The starting design was a 68-residue helical minibinder set against an aspartic peptidase DDI1-type domain-containing protein from Dentipellis sp. KUC8613.

Target sequence: MHRPLQAQIKGRRPPTAAAEHQCLSAYVTVHGLKVLALFDSGSTSESVTPDVARVAKLPLIELENPATLQLGCIGSKSKINHGAEVRVEFDTISDVQYLDIVNIDRYDMIIGTPFMYKHGISLDFEHRVIRIRG

Starting binder: QEEEEEEEEYFEQFEKRFVELAKEEDPDFKDKEELLKILFRKYFELRRSGKIKHITFSEFLRKWKESQ

Folding the sequences together gives this model.
């Protein structure tokens, strides 16, 4: 048995600052299609939307065992029935990458920790840049 | 200026591909390119702002047709 959260007072959410507090994103090429990718240290896999899969004509893989993807930065869960293994290009990186096909809000793609670890990517929020090996 | 050019290229790439796909998938849109561009811009803006979620352009078009 668990208890719901109870509050004694009501308040207003503090205002959210605009540009300097936004997530880090950049354009990435997936199977020849330029997409807007969120670089998300809270996600442990890479994914693209069904729209991307359809318009880029990704060669689809139907997963034998559907999985649940947890998108940490977005805070949502998605059931994964399909994937694709395609070339992903970002700056000096060109690599064949497995991508889950899932619904994503506001972005076309999520780049998670495996890709960032593999390619030495770091996120610099102070300067708002995505650094590769440096 | 370079960021504006990249964003415009990105949008135009998606617009072109989604419009062509819509014409291929639904004969009712075969000769409706300008309408599709208008609807895609609306869809794109709603997706980017988060006002619609988990809906493809094809599903957006289907709902639009039902509302006519």
């Amino acid at each position: 048995m668990h208890r719901p959260l109870q509050a004694q007072i009501k308040g207003r959410r503090p205002p959210t600052a605009a540009a300097e507090h936004q997530c880090l994103s950049a354009y990435v090429t997936v199977h020849g299609l330029k997409v807007l990718a969120l670089f998300d240290s809270g996600s442990t896999s890479e994914s693209v939307t069904p729209d991307v899969a359809r318009v880029a004509k990704l060669p689809l893989i139907e997963l034998e065992n559907p999985a649940t993807l947890q998108l940490g930065c977005i805070g949502s869960k998605s059931k994964i029935n399909h994937g694709a293994e395609v070339r992903v290009e970002f700056d000096t990186i060109s690599d064949v990458q497995y991508l889950d096909i899932v619904n994503i809000d506001r972005y076309d793609m999520i780049i998670g920790t495996p890709f960032m670890y593999k390619h030495g990517i770091s996120l610099d929020f102070e300067h708002r840049v995505i650094r590769i090996r440096g | 200026q370079e960021e504006e050019e990249e964003e415009e290229e990105y949008f135009e790439q998606f617009e072109k591909r989604f419009v062509e796909l819509a014409k291929e998938e639904d004969p009712d849109f075969k000769d409706k390119e300008e309408l599709l561009k208008i609807l895609f811009r609306k869809y794109f803006e709603l997706r980017r702002s988060g006002k619609i979620k988990h809906i493809t352009f094809s599903e957006f078009l289907r709902k639009w047709k039902e509302s006519q």

All structures and binding effects here were computed and would need confirming by experiment.

The binder's first helix lay across the target's strands, with Tyr10, Gln13 and Phe14 covering target Leu33 to Leu36. Further along, binder Phe18 met a target helix bearing Asp51, Arg54 and Val55. Tyr43 and Arg47, on the binder's second helix, also reached target Asp51, and the following loop rested against target Asn103 and Asp105.

## Variant 1

Modeling suggested that, upon Arg17→Glu/Ile55→Thr, the binder lost affinity for the target. Arg17, in the first helix, had lain against target Leu33 and Val55, whereas glutamate reached only Val55. Loop position 55 remained peripheral. Binder Arg47 and Arg48 also lost salt bridges, which may have contributed.

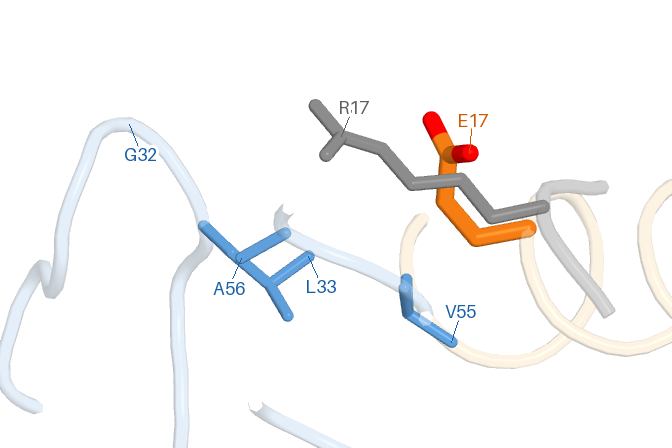
Arg17→Glu near target Leu33 and Val55, with the old side chain gray, the new one orange and target residues blue. Here and below, any dashes link polar atoms that lie close in one sampled model; the discussion ignores those that don't recur across predictions.

## Variant 2

The predicted effect of Arg17→Glu/Glu25→Asp was to reduce binding. Aspartate preserved the first helix's salt bridge to target Arg54, but Glu17 again missed target Leu33. A carboxylate may have been poorly suited to this nonpolar patch. The starting sequence remained the working design.

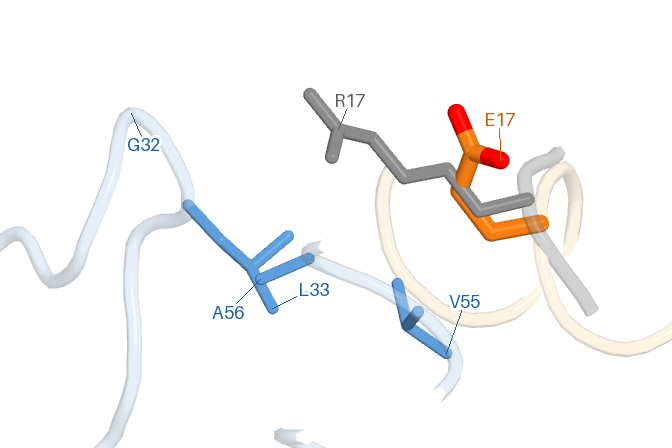
Arg17→Glu beside target Leu33 and Val55.

## Variant 3

The Phe14→Met/Arg17→Ala variant was predicted to bind far more strongly than the working design. Phe14 had touched target Leu33, Val35 and Asp108, while methionine kept only Leu33. Ala17 gave up target Leu33 and merely grazed Val55.

Shrinking contacts did not explain the gain. Flexible methionine or small, helix-favoring alanine may have let the first helix settle more comfortably, but neither was tested alone. Both replacements entered the working design.

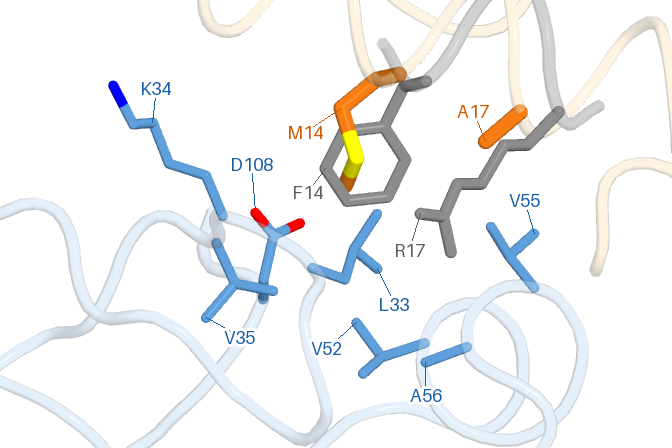
Phe14→Met/Arg17→Ala among target Leu33, Val35, Val55 and Asp108.

## Variant 4

Upon Tyr10→Lys/Phe57→Tyr, the modeled binder lost affinity. Tyr10 had spread across target Tyr27, Lys34, Val35 and Leu36 and hydrogen-bonded to Asp108. Lysine retained only Tyr27 and Lys34, and binder Glu6 and Glu9 lost their salt bridges to the latter. Position 57, in the third helix, kept its backbone bond to target Asp51, making the missing ring the likelier cause.

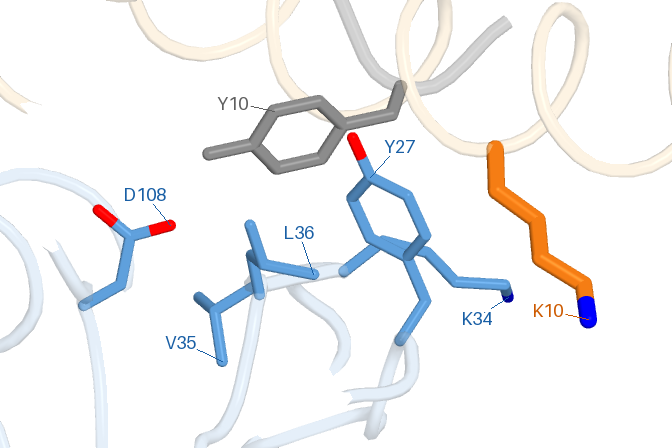
Tyr10→Lys with target Tyr27, Lys34 and Asp108.

## Variant 5

What Glu9→Gln/Gly50→Lys did to computed binding was reduce it. In the loop, Lys50 formed a salt bridge with target Asp105, although binder Lys53 lost contact there. Neutral Gln9 gave up the first-helix salt bridge that glutamate had made to target Lys34. The new charge pair apparently did not repay these losses.

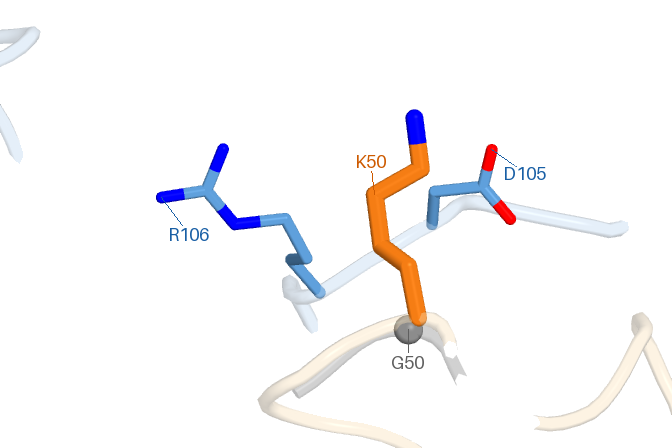
Gly50→Lys beside target Asp105 and Arg106.

## Variant 6

The Tyr43→Thr/Arg47→Leu variant was expected to bind far less strongly than the working design. Tyr43 had hydrogen-bonded to target Asp51, and Arg47 to the backbone of target Ile104. Both bonds disappeared, presumably because threonine was too short and leucine's side chain offered no donor.

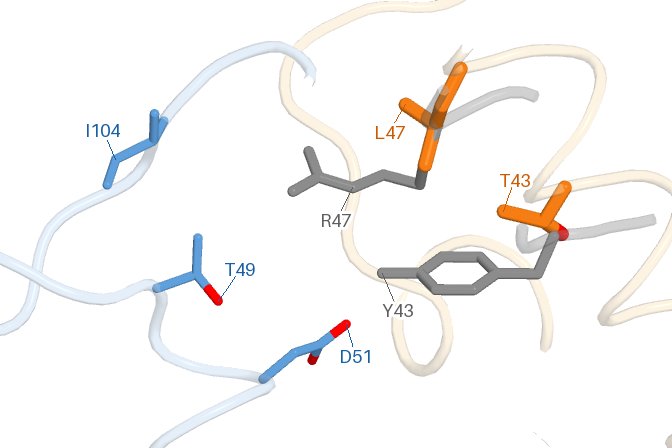
Tyr43→Thr/Arg47→Leu with target Thr49, Asp51 and Ile104.

## Variant 7

Modeling indicated that Phe57→Thr/Ser58→Met cost the binder affinity. In the third helix, Thr57 added a hydrogen bond to target Asp51, while Met58 lost serine's bond to target Arg54. Binder Phe18 also came away from target Asp51 and Val55, so the cost may have arisen beyond the replaced positions.

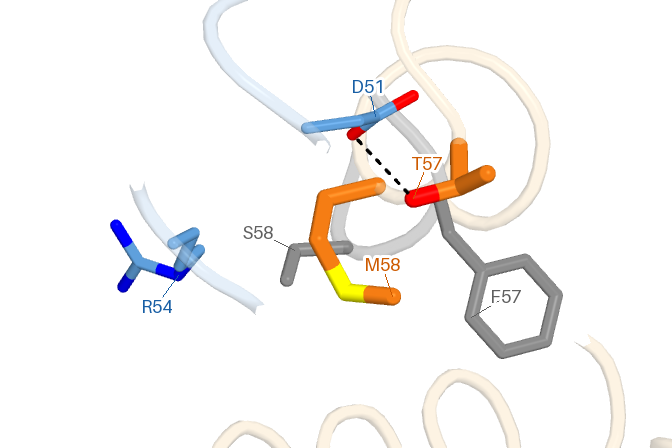
Phe57→Thr/Ser58→Met near target Asp51 and Arg54.

## Variant 8

The computed effect of Gln13→Lys/Glu24→Gln was weaker binding. Gln13 had rested on target Leu33 and Lys34, hydrogen-bonding to the latter's backbone, and Glu24 had paired with target Lys57. Neither new residue held a lasting contact, which probably loosened the first helix at both sites.

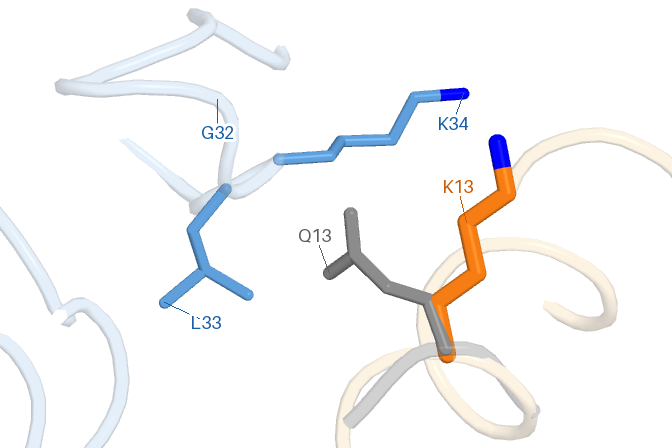
Gln13→Lys beside target Gly32, Leu33 and Lys34.

## Variant 9

The Ala17→Leu/Glu24→Pro variant was predicted to bind less strongly than the working design. Despite its size, leucine only brushed target Leu33 and Val55. Proline removed the salt bridge to target Lys57 and, lacking a backbone amide hydrogen, may also have disturbed the first helix.

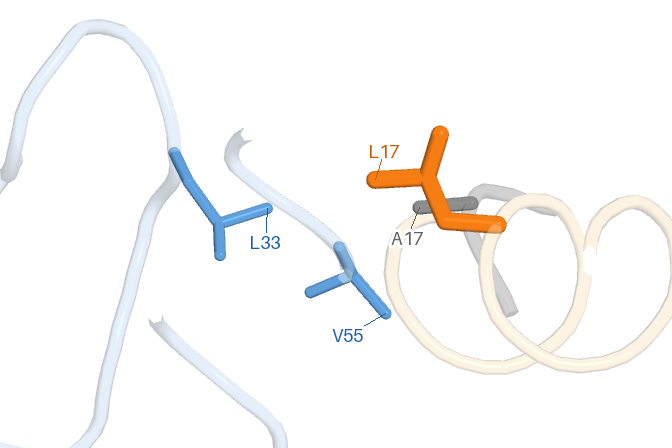
Ala17→Leu near target Leu33 and Val55.

## Variant 10

Upon Gln13→Tyr/Tyr43→His, modeled affinity fell sharply. Tyr13 still touched target Leu33 but lost the bond to the backbone of Lys34, while the shorter His43 scarcely reached target Asp51. Losing hydrogen bonds from two helices at once plausibly explained the large drop.

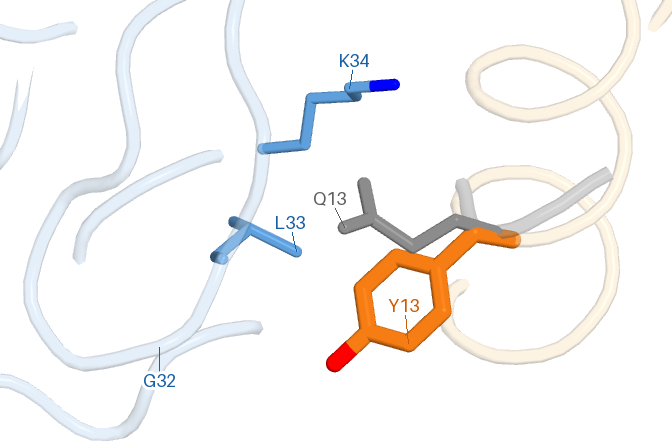
Gln13→Tyr with target Gly32, Leu33 and Lys34.

## Variant 11

What Phe18→Leu/Glu25→Phe did to predicted binding was reduce it greatly. Leu18 still lay against target Asp51 and Val55, but Phe25 offered nothing in place of the salt bridge to target Arg54. Binder Glu24 and Tyr43 also lost their bonds to target Lys57 and Asp51, suggesting a wider disturbance.

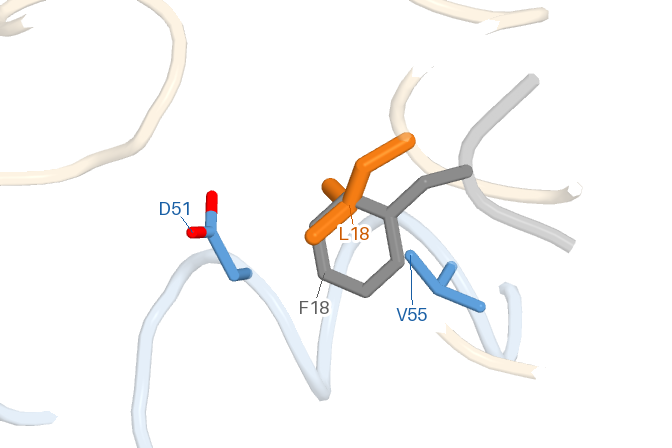
Phe18→Leu beside target Asp51 and Val55.

## Variant 12

The Glu6→Trp/Tyr10→Met variant was computed to bind far less strongly than the working design. Trp6 leaned on target Tyr27 and Lys34 but could not reproduce glutamate's salt bridge to Lys34. Met10 missed target Val35, Leu36 and Asp108. Nonpolar bulk seemed a poor substitute for the charge and hydroxyl-bearing ring early in the first helix.

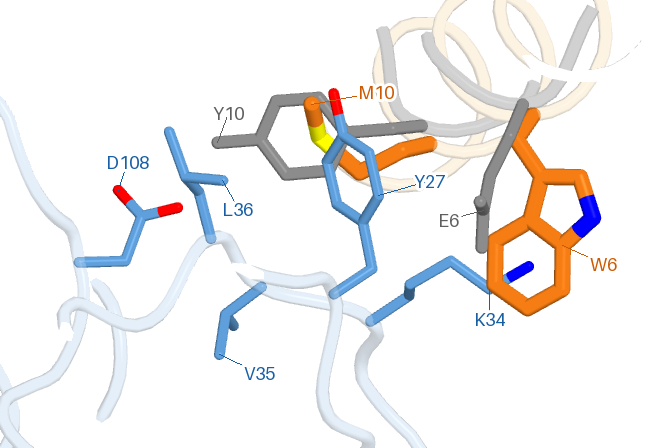
Glu6→Trp/Tyr10→Met among target Tyr27, Lys34, Leu36 and Asp108.

## Variant 13

Modeling suggested that, upon Gln13→Arg/Glu24→Gln, the binder lost much of its affinity. Arg13 bonded to the backbone of target Gly32, abandoning Leu33 and Lys34, and the salt bridge to target Lys57 vanished again. Since variant 8 shared Gln24, arginine appeared even less suitable than lysine at position 13.

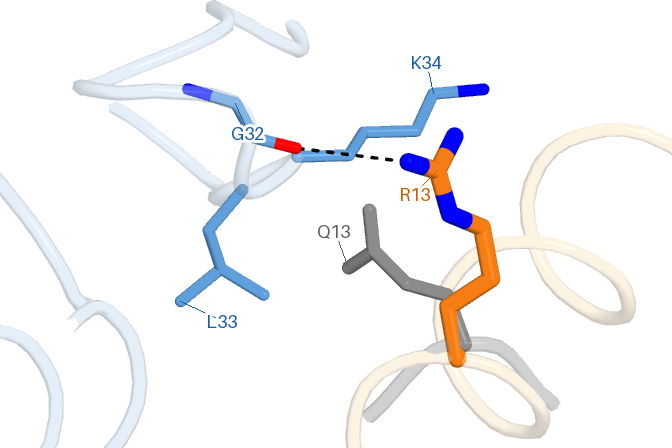
Gln13→Arg near target Gly32, Leu33 and Lys34.

## Variant 14

The predicted effect of Glu2→Ile/Tyr10→Gln was to weaken binding. Position 2 stayed clear of the interface. Gln10 hydrogen-bonded to target Lys34 but, like lysine and methionine before it, missed Val35, Leu36 and Asp108. Binder Glu6 and Glu9 lost their salt bridges too, again suggesting that tyrosine anchored this region.

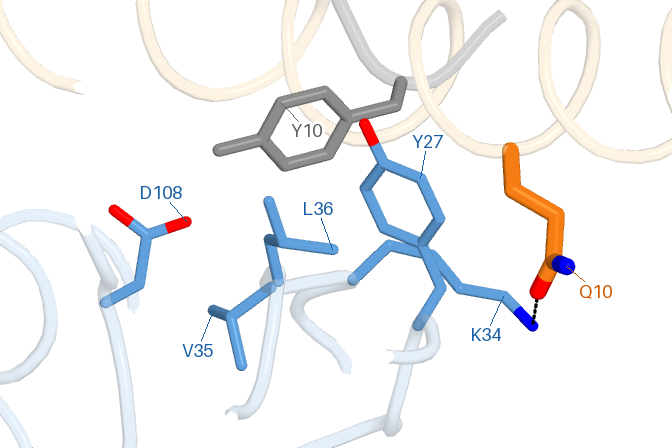
Tyr10→Gln with target Tyr27, Lys34 and Asp108.

## Variant 15

The Ser49→Gln/Ser58→Leu variant was expected to bind about as strongly as the working design. Position 49, in the second helix, lost its backbone hydrogen bond to target Arg106, and target Arg54 lost its bonds to binder positions 58 and 25. These links seemed dispensable here, or were offset by a new bond from binder Arg47 to the backbone of target Tyr107. Neither replacement was kept.

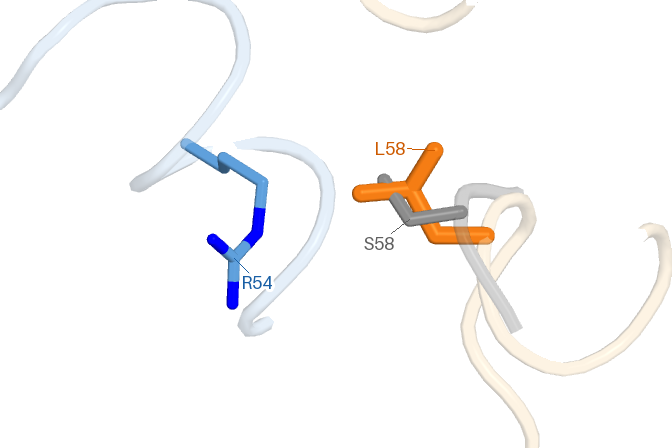
Ser58→Leu beside target Arg54.

## Variant 16

Upon Gly50→Asp/Ile55→Asn, the modeled binder roughly retained its affinity. In the loop, Asp50 settled against target Arg106 but approached the like charge of target Asp105, effects that may have canceled. Asn55, like isoleucine, only skimmed target Asp51. The working design was unchanged.

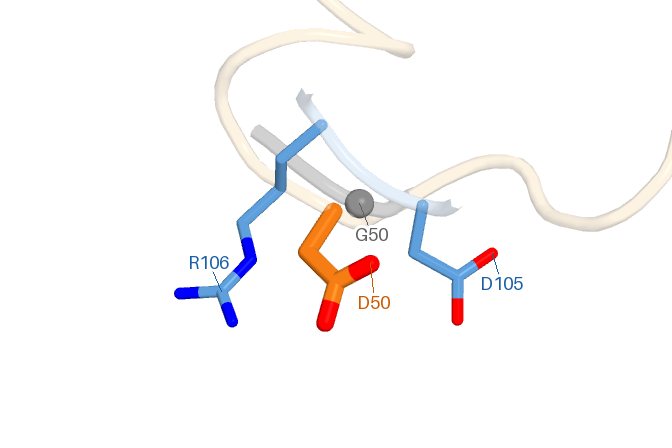
Gly50→Asp near target Asp105 and Arg106.

## Variant 17

What Phe18→Tyr/His54→Gly did to predicted binding was improve it. Tyr18 preserved the ring's contacts with target Asp51 and Val55 and added a hydrogen bond to Asp51. In the loop, Gly54 largely gave up histidine's contact with target Asn103, while binder Arg47 gained bonds to target Tyr107 and Asp108. The hydroxyl was a plausible cause, though its effect was not isolated. Both replacements joined the working design.

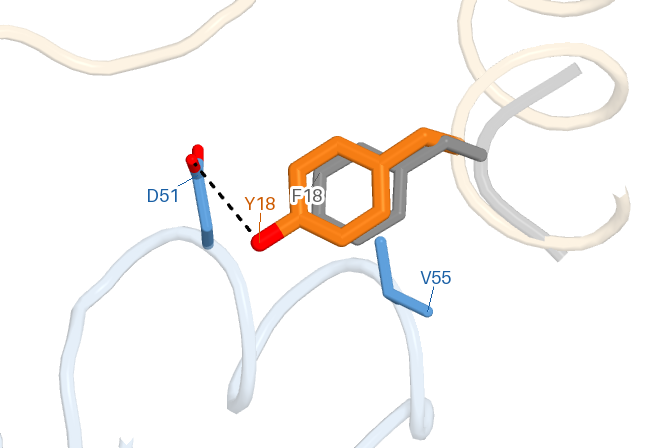
Phe18→Tyr with target Asp51 and Val55.

## Variant 18

The Ala17→Ser/Phe57→Gln variant was computed to bind less strongly than the working design. Ser17 only grazed target Leu33 and Val55, and Gln57 kept the backbone bond to target Asp51. Binder Tyr18, however, lost its hydrogen bond to Asp51, suggesting an indirect cost. Neither replacement was retained.

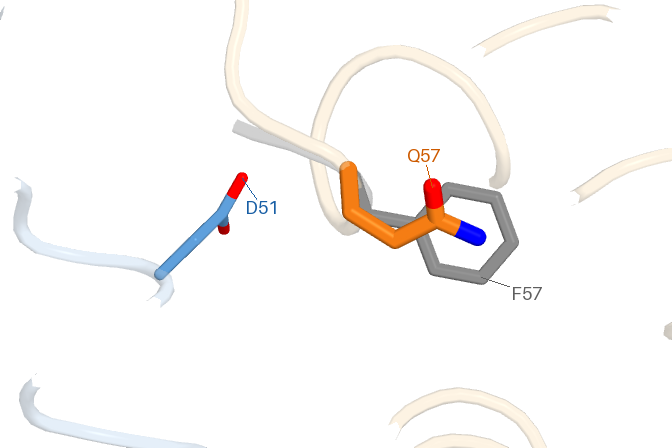
Phe57→Gln beside target Asp51.

## What the predictions favored

The best design carried Phe14→Met/Arg17→Ala/Phe18→Tyr/His54→Gly. It was predicted to bind far better than the start, with a confidently modeled interface.

Final binder: QEEEEEEEEYFEQMEKAYVELAKEEDPDFKDKEELLKILFRKYFELRRSGKIKGITFSEFLRKWKESQ

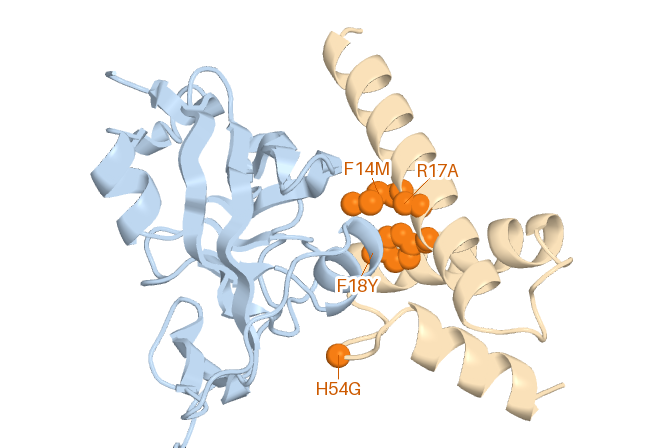
The final complex, with the target pale blue, the binder pale orange and side chains that differ from the start as orange spheres.

Because replacements came in pairs, preferences at single positions remained inferences. Along the target's strands, the predictions favored binder Tyr10, combining a broad ring with a bond to target Asp108, and Gln13, whose amide reached the target backbone. Beside them, flexible Met14 together with small Ala17 suited the nonpolar patch around target Leu33.

The target's acidic residues were best met by hydrogen-bond donors: binder Tyr18 (introduced with Gly54) and Tyr43 for Asp51, and binder Arg47 for Asp108 and the nearby backbone. Its basic residues were best met by acids: binder Glu6 and Glu9 for Lys34, Glu24 for Lys57 and, less certainly, Glu25 for Arg54.

The predictions argued against glutamate at binder position 17, basic or aromatic residues at 13, removing Tyr10, and trading the polar anchors of the first two helices for nonpolar bulk.